Side-chain requirements of a minibinder against adenylyl-sulfate kinase

The binding site on adenylyl-sulfate kinase from Bacillus licheniformis posed a problem of mixed chemistry. Its loops presented aromatic and aliphatic side chains among acidic and basic ones, so a binder had to cover nonpolar surface without stranding the charges beside it. Mutants of a 79-residue helical minibinder were each ranked against the best design so far, termed the incumbent. None was made or assayed, and all structures and outcomes were computed.

Target sequence: MVNKDIVWHEASITKREYHEKNQHKSSIIWLTGLSGSGKSTIANAAARELFAQGYQVTVLDGDNVRHGLNKDLGFSDEDRKENIRRIGEVAKLFVEQGTIVITAFISPFKEDRGLVRQLVEEDEFHEVYVKCDLATCEERDPKGLYKKARNGEIPFFTGIDSPYEEPETPELVLDTGAHNREECKNQLVQYVKDQTK

Starting binder: QNNLTLEELQARLRRLVRMLEFLPKFTSSREYIRVSEELIRDGRRAIAEGDEARLRSVIAGSQWFIPLLHEQISKEAAQ

In silico complex, binder last:
């Protein structure tokens, strides 16, 4: 509910002024993909390299957000919607301050990713699909969970009941079946540099 | 998912509850175990009552949480 006493104010330092100071534009770089795809590893490695090259960059870490900003939220459907709303608004604030924001949250629903896309300008949201080769995901299967599910002990651990909605038109695909983690990181770094120059 | 019958929603949630009963055995995180127990209770209640709105809500919550639990298990295994 909007308080009618709140007056909208123009920021004293504009986004364009931040871009001029930083010598780059700002965007949301939204990594999405299946659990185990390597999203977090790639996101953090790319951020570290961009930072070393002088970019204003941050990673929104799911654990940190859960332990701080979103510590009051549970895991209901309503909590999911509020979780993504808060993350989107925080990411927008960083973009307005000239920061490149890299995220690697579990974000299985197209609707949720679409909500965040709508908060910023068209060229300020980049959906990055971290595509996990099935054989590679099976090799990373801790405790044999995938095999147990496949053998009928737990039906459909991945697949049929999985909610993950693959992006239809991602701005970038990082294919972990075709490239190792370092190569995917390099592709992401180059993409970000190209899109924010 | 909008076209699922009540019986299909119930069947889907039963399968998700089986995952929520299985996966927590592989984590020591008290928070993830507690959330799993809560979703199981809510899921069983929704199934028994046949409340479509509640079924859909618990299904969505479970589908969001299960990947998070899987990632937590993976982190613990890598330690």
């Amino acid at each position: 509910m909007v308080n009618k006493d709140i007056v909208w104010h123009e920021a004293s330092i504009t986004k364009r002024e931040y871009h001029e100071k930083n010598q780059h534009k700002s965007s949301i770089i939204w990594l999405t993909g299946l659990s185990g795809s390597g999203k977090s590893t790639i996101a953090n490695a790319a951020a570290r390299e961009l930072f070393a090259q002088g970019y204003q960059v941050t990673v929104l870490d799911g654990d940190n957000v859960r332990h701080g900003l979103n510590k009051d939220l549970g895991f209901s459907d309503e909590d999911r919607k509020e979780n993504i709303r808060r993350i989107g608004e925080v990411a927008k604030l960083f973009v307005e301050q000239g920061t490149i924001v890299i995220t690697a949250f579990i974000s299985p629903f197209k609707e949720d990713r679409g909500l965040v896309r709508q908060l910023v300008e068209e060229d300020e949201f980049h959906e990055v699909y971290v595509k996990c080769d099935l054989a590679t995901c099976e090799e990373r299967d801790p405790k044999g969970l995938y095999k147990k599910a496949r053998n009928g002990e737990i039906p459909f651990f991945t697949g049929i009941d999985s909610p993950y909605e693959e992006p239809e038109t991602p701005e970038l695909v990082l294919d972990t079946g075709a490239h190792n983690r370092e190569e995917c990181k390099n592709q992401l770094v180059q993409y970000v540099k190209d899109q924010t120059k | 998912q909008n076209n699922l019958t009540l019986e299909e929603l119930q069947a889907r949630l039963r399968r998700l509850v089986r995952m929520l009963e299985f996966l927590p055995k592989f984590t020591s995180s008290r928070e993830y175990i507690r959330v799993s127990e809560e979703l199981i209770r809510d899921g069983r209640r929704a199934i028994a009552e046949g409340d479509e709105a509640r079924l859909r809500s618990v299904i969505a919550g479970s589908q969001w949480f299960i990947p998070l639990l899987h990632e937590q298990i993976s982190k613990e295994a890598a330690q």

The first mutant combined F22R and W64F. In binder helix 1, Phe22 had rested against the target's Leu145, Lys148 and Ile154, while Trp64 in helix 3 had met the target's Phe75, Asp79, Arg80 and Asn83. The mutant was predicted to associate far less readily than the starting design. It could not be placed reliably on the target, and neither substitution could be blamed alone.

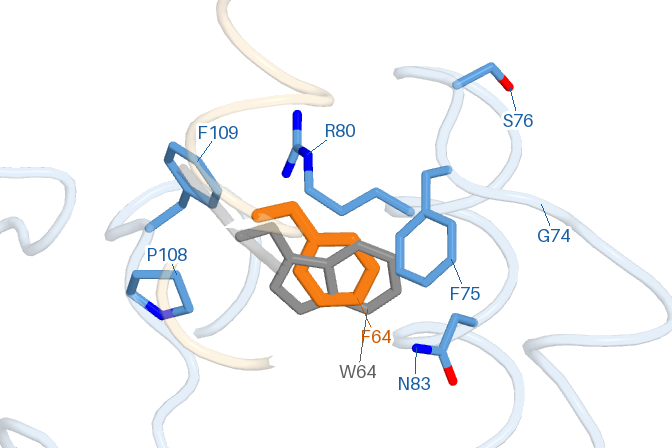
W64F near target Phe75, Arg80 and Asn83, with the old side chain gray, the new one orange and target residues blue. The close-ups each come from a single predicted structure, whose polar contacts are dashed; the description keeps to bonds found in a majority of the models.

R12M and V35A replaced Arg12, which had formed a salt bridge with target Asp161, and Val35 in helix 2, which had touched target Phe75. Modeling suggested that the binder gained affinity, and this mutant became the incumbent. Met12 only grazed Asp161, while Ala35 stayed against Phe75, now joined by the binder's Glu31 and Tyr32. The smaller alanine may have let helix 2 settle closer, although its effect was not isolated.

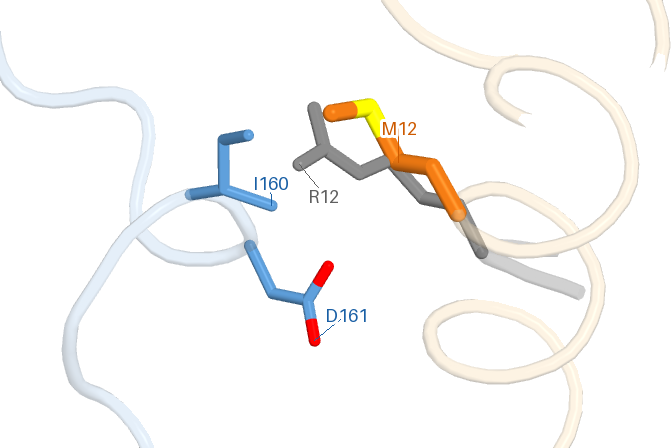
R12M beside target Ile160 and Asp161.

F26H altered a helix 1 ring that had lain against target Leu145 and Lys148. For predicted binding, the substitution was detrimental and was dropped. No dependable bound structure emerged, so contacts could not explain the loss.

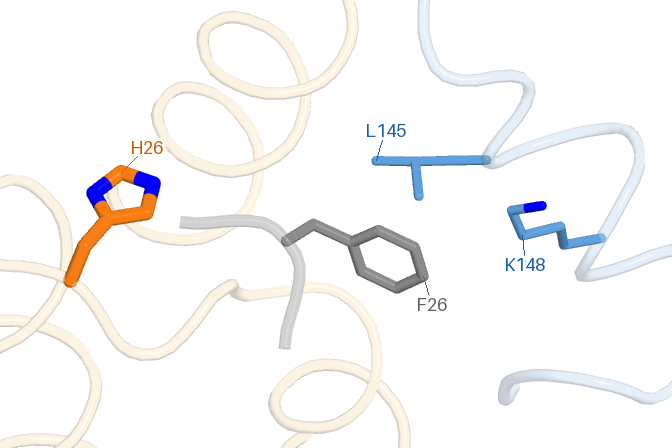
F26H, superposed on the incumbent's pose, near target Leu145 and Lys148.

E31Q and W64R changed two binder residues that had both touched target Phe75, the tryptophan also reaching Asp79, Arg80, Asn83 and Pro108. The computed verdict was far worse, and the incumbent stood. The binding geometry was uncertain, but an arginine would plausibly lose the indole's broad contact and repel target Arg80. E31Q may also have contributed.

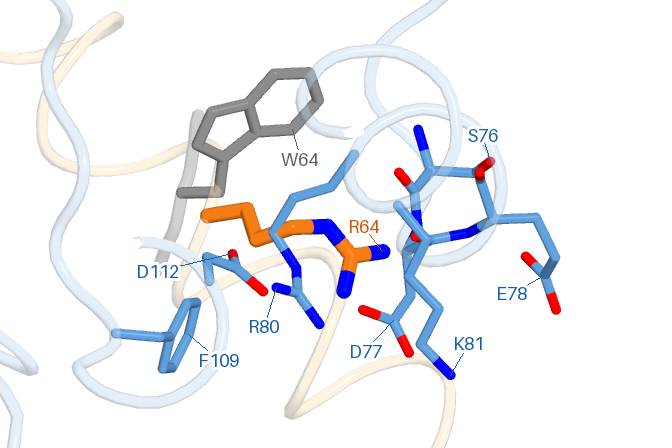
W64R, superposed on the incumbent's pose, near target Asp77, Arg80 and Phe109.

F22V shortened a side chain that in the incumbent had touched target Ile154. Predicted affinity stood above that of the incumbent, and the substitution was carried forward. Val22 met both Ile154 and Pro155, suggesting that a compact, branched hydrophobe fitted this target loop better than a ring.

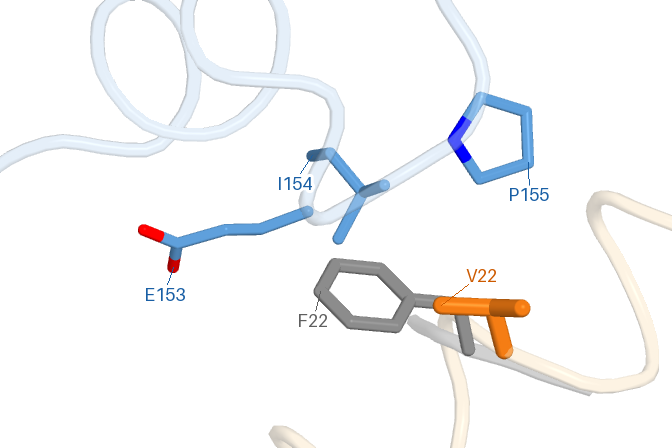
F22V beside target Glu153, Ile154 and Pro155.

A60R lengthened a helix 3 residue that had contacted target Asp77. The substitution strengthened modeled binding and was kept. Arg60 retained that contact, reached target Phe109 and formed salt bridges with target Glu111 and Glu165. Pairing with these carboxylates apparently outweighed the nearby positive charge of target Arg80.

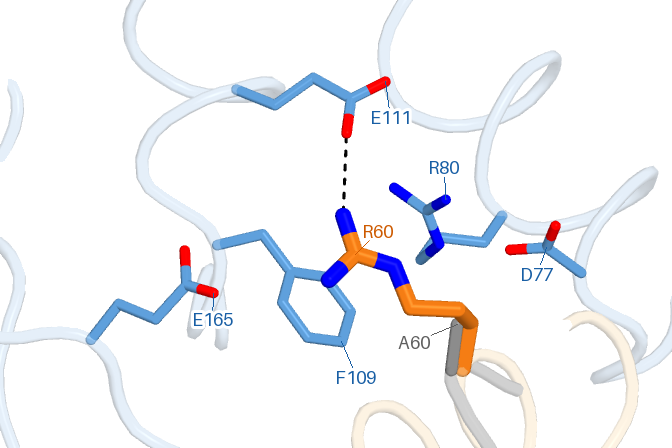
A60R among target Asp77, Arg80, Phe109, Glu111 and Glu165.

S74F placed a ring on helix 3 where serine had made no lasting target contact. The mutant was predicted to associate about as readily as the incumbent, and Ser74 stayed. Phe74 touched the target's Ser35, Gly36, Arg140, Asp141, Pro142 and Tyr146. The cost of covering polar groups may have offset the added contact.

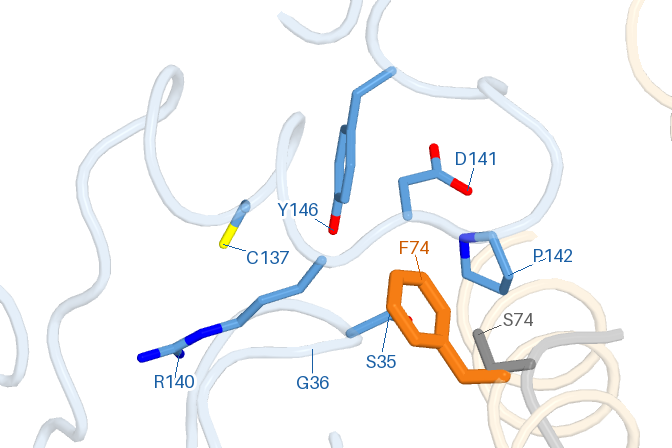
S74F near target Ser35, Gly36, Arg140, Pro142 and Tyr146.

M12R and P67A came together. Met12 by then had no steady partner, and Pro67 had leaned on target Ile106. Modeling suggested a gain in affinity, and both substitutions entered the incumbent. The restored Arg12 merely brushed target Ile160, whereas the Ala67 backbone hydrogen-bonded to target Ser35. The binder's His70 lost its own hydrogen bond to that serine, and its Glu71 lost a salt bridge to target Lys39. Removing proline may have relaxed helix 3, but P67A was never examined alone.

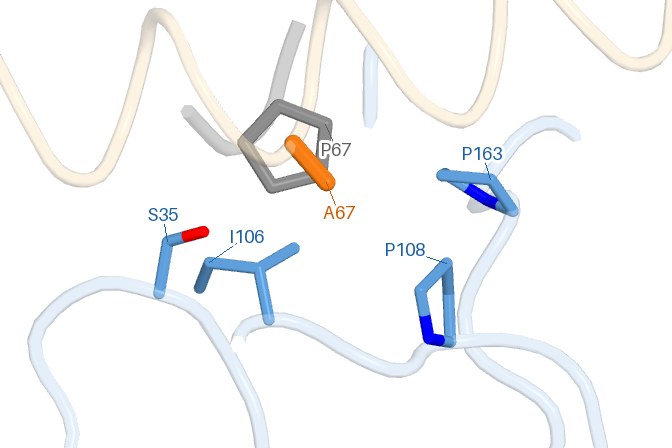
P67A near target Ser35, Ile106, Pro108 and Pro163.

R60I exchanged the arginine that had bridged target Glu111 and Glu165 for a branched hydrocarbon. For predicted binding this was strongly detrimental, and Arg60 was retained. Ile60 touched target Asp77, Arg80 and Phe109 but could form no salt bridge, implying that charge pairing mattered more here than filling space.

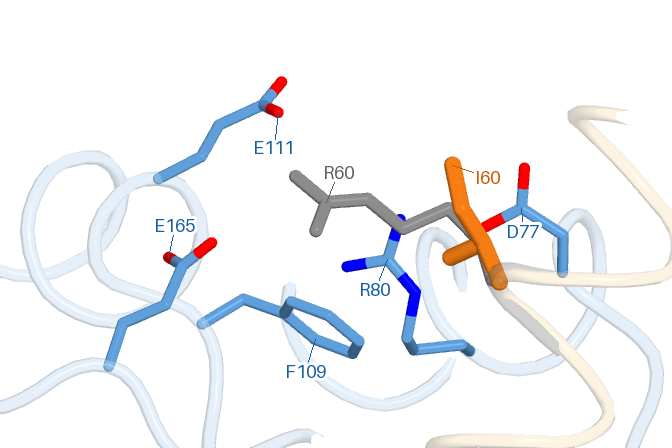
R60I among target Asp77, Arg80, Phe109, Glu111 and Glu165.

M19L and W64Y changed Met19, which had lain on target Pro155 and Phe157, and the tryptophan beside target Phe75. The prediction was far worse, and neither was kept. Leu19 preserved the methionine's contacts and added target Asp161. Tyr64 hydrogen-bonded to target Arg66 and still met Arg80 and Pro108, but lost Phe75, Asp79 and Asn83. The smaller ring was therefore the likelier cause, though not an isolated one.

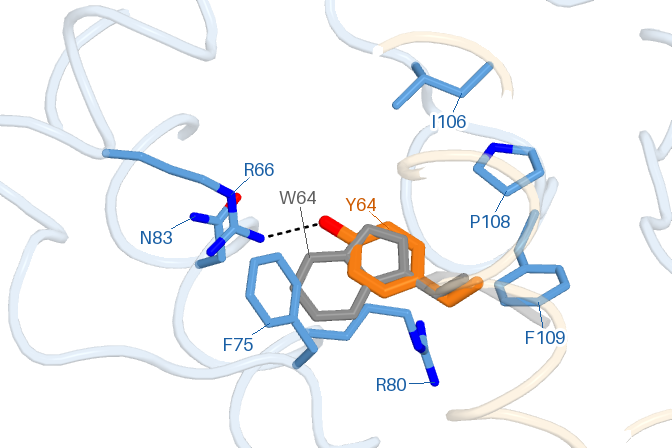
W64Y near target Arg66, Phe75, Arg80 and Pro108.

E31W and E71W replaced two binder glutamates. Glu31 had hydrogen-bonded to target His67 and Glu71 to the backbone of target Gly36, while touching Phe75 and Ile106 respectively. Computed affinity stood far below that of the incumbent, which remained. The tryptophans kept the nonpolar contacts but neither hydrogen bond, and the bond from Ala67 to target Ser35 also disappeared. Bulk seemed a poor exchange for polar anchoring at one or both positions.

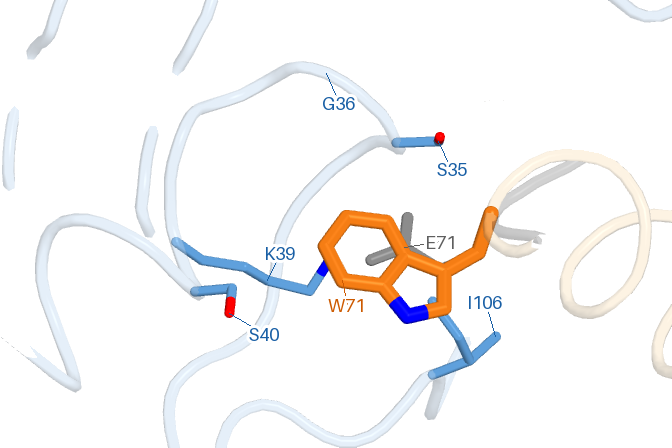
E71W near target Ser35, Gly36, Lys39 and Ile106.

M19Q and R60Y altered the methionine over target Pro155 and Phe157 and the arginine paired with target Glu111 and Glu165. Together they weakened predicted binding and were discarded. Gln19 touched target Phe156 instead, and Tyr60 kept target Asp77 and Phe109 without the salt bridges. This agreed with a preference for positive charge at position 60, although the polar glutamine could have shared responsibility.

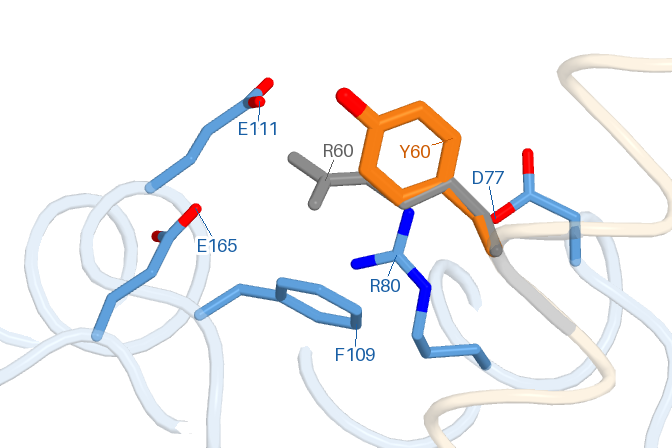
R60Y among target Asp77, Arg80, Phe109, Glu111 and Glu165.

G61L added a side chain where a helix 3 glycine had just skimmed target Phe75, Ser76 and Asp77. The mutant was expected to associate far less readily than the incumbent and was set aside. Leu61 contacted Ser76 and Asp77, but Arg60 lost target Asp77, Trp64 lost target Asp79, and Glu31 lost its bond to target His67. The leucine probably crowded a close approach that glycine had allowed.

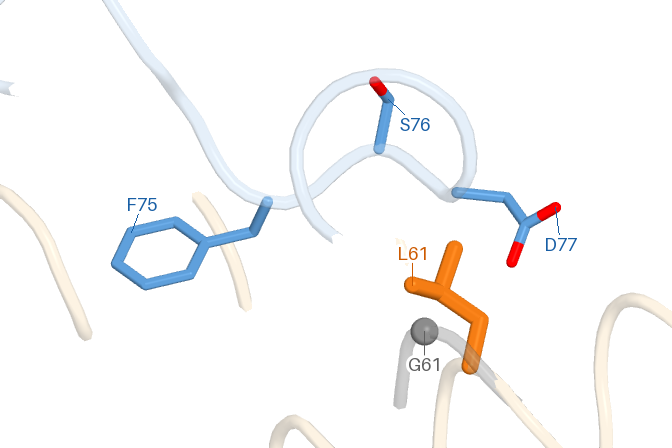
G61L beside target Phe75, Ser76 and Asp77.

R18Q and I66F changed residues that had touched target Pro155 and Phe157, respectively. Modeling suggested a large loss of affinity, so the incumbent was unchanged. Gln18 had no persistent partner, and Phe66 met target Phe156 instead. The binder's Met19, Val22 and Phe26 lost target Phe157, Ile154 and Leu145, respectively, suggesting that the pair had unseated helix 1.

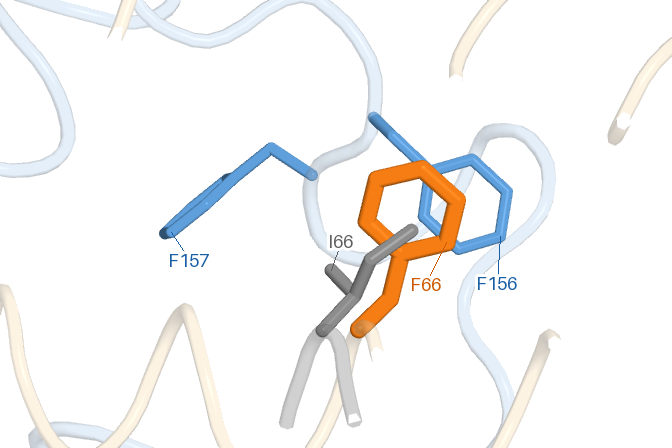
I66F beside target Phe156 and Phe157.

F26R and W64F replaced the ring against target Leu145 and Lys148 and the indole against target Phe75, Asp79, Arg80, Asn83 and Pro108. For predicted binding the pair was strongly detrimental, and it was rejected. Arg26 touched target Ile154 and hydrogen-bonded to the Glu153 backbone. Phe64 gained target Phe105 and Ile106 but gave up Phe75, Asp79 and Asn83, again suggesting that a single ring could not span the tryptophan's site.

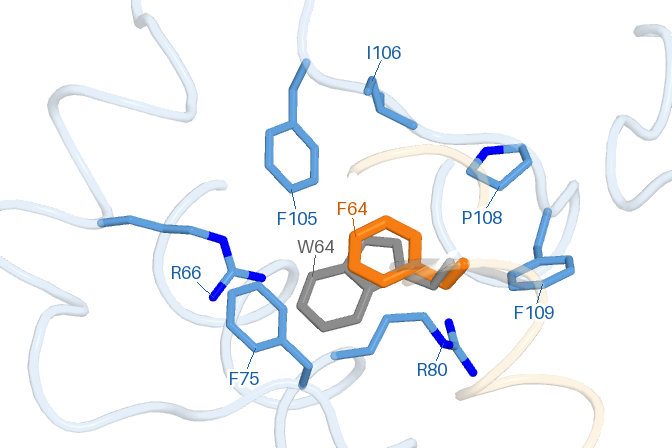
W64F near target Phe75, Arg80, Phe105, Ile106 and Pro108.

F26H was revisited in the current incumbent, where Phe26 still lay against target Leu145 and Lys148. It left predicted binding about unchanged, and Phe26 stayed. His26 moved to target Ile154, while the binder's Arg12 gained a salt bridge with target Asp161. That bridge was unavailable to Met12 in the earlier F26H mutant and may have compensated here. Similar shifts had accompanied F26R with W64F, so that loss more likely arose from the substituted side chains themselves.

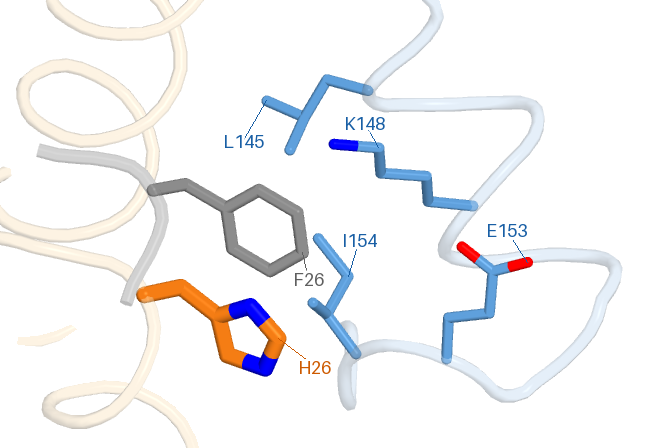
F26H near target Leu145, Lys148, Glu153 and Ile154.

The best design overall carried F22V, V35A, A60R and P67A, with position 12 returned to arginine. Its predicted binding was far better than that of the start, and its interface was modeled with confidence.

Final binder: QNNLTLEELQARLRRLVRMLEVLPKFTSSREYIRASEELIRDGRRAIAEGDEARLRSVIRGSQWFIALLHEQISKEAAQ

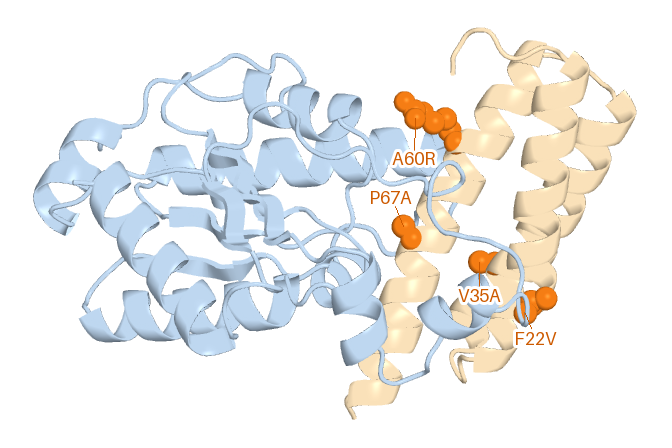
The final complex, with the target pale blue, the binder pale orange and side chains differing from the start as orange spheres.

The predictions favored an interface carried mainly by binder helix 3. They favored tryptophan at position 64 against target Phe75 and Arg80, arginine at 60 to reach target Glu111 and Glu165, and glycine at 61. Alanine at 35 and 67 and hydrogen-bonding glutamates at 31 and 71 were also preferred, though only on the evidence of paired substitutions. On helix 1, a compact valine at 22 suited target Ile154 and Pro155, flanked by the binder's nonpolar Met19 and Phe26, with histidine at 26 tolerated in only one background. The predictions argued against uncharged residues at 60, bulk at 61, large rings in place of both glutamates, and replacement of Trp64, which always accompanied a large loss but was never tried alone. Added contact, as at position 74, was not in itself enough to improve predicted binding.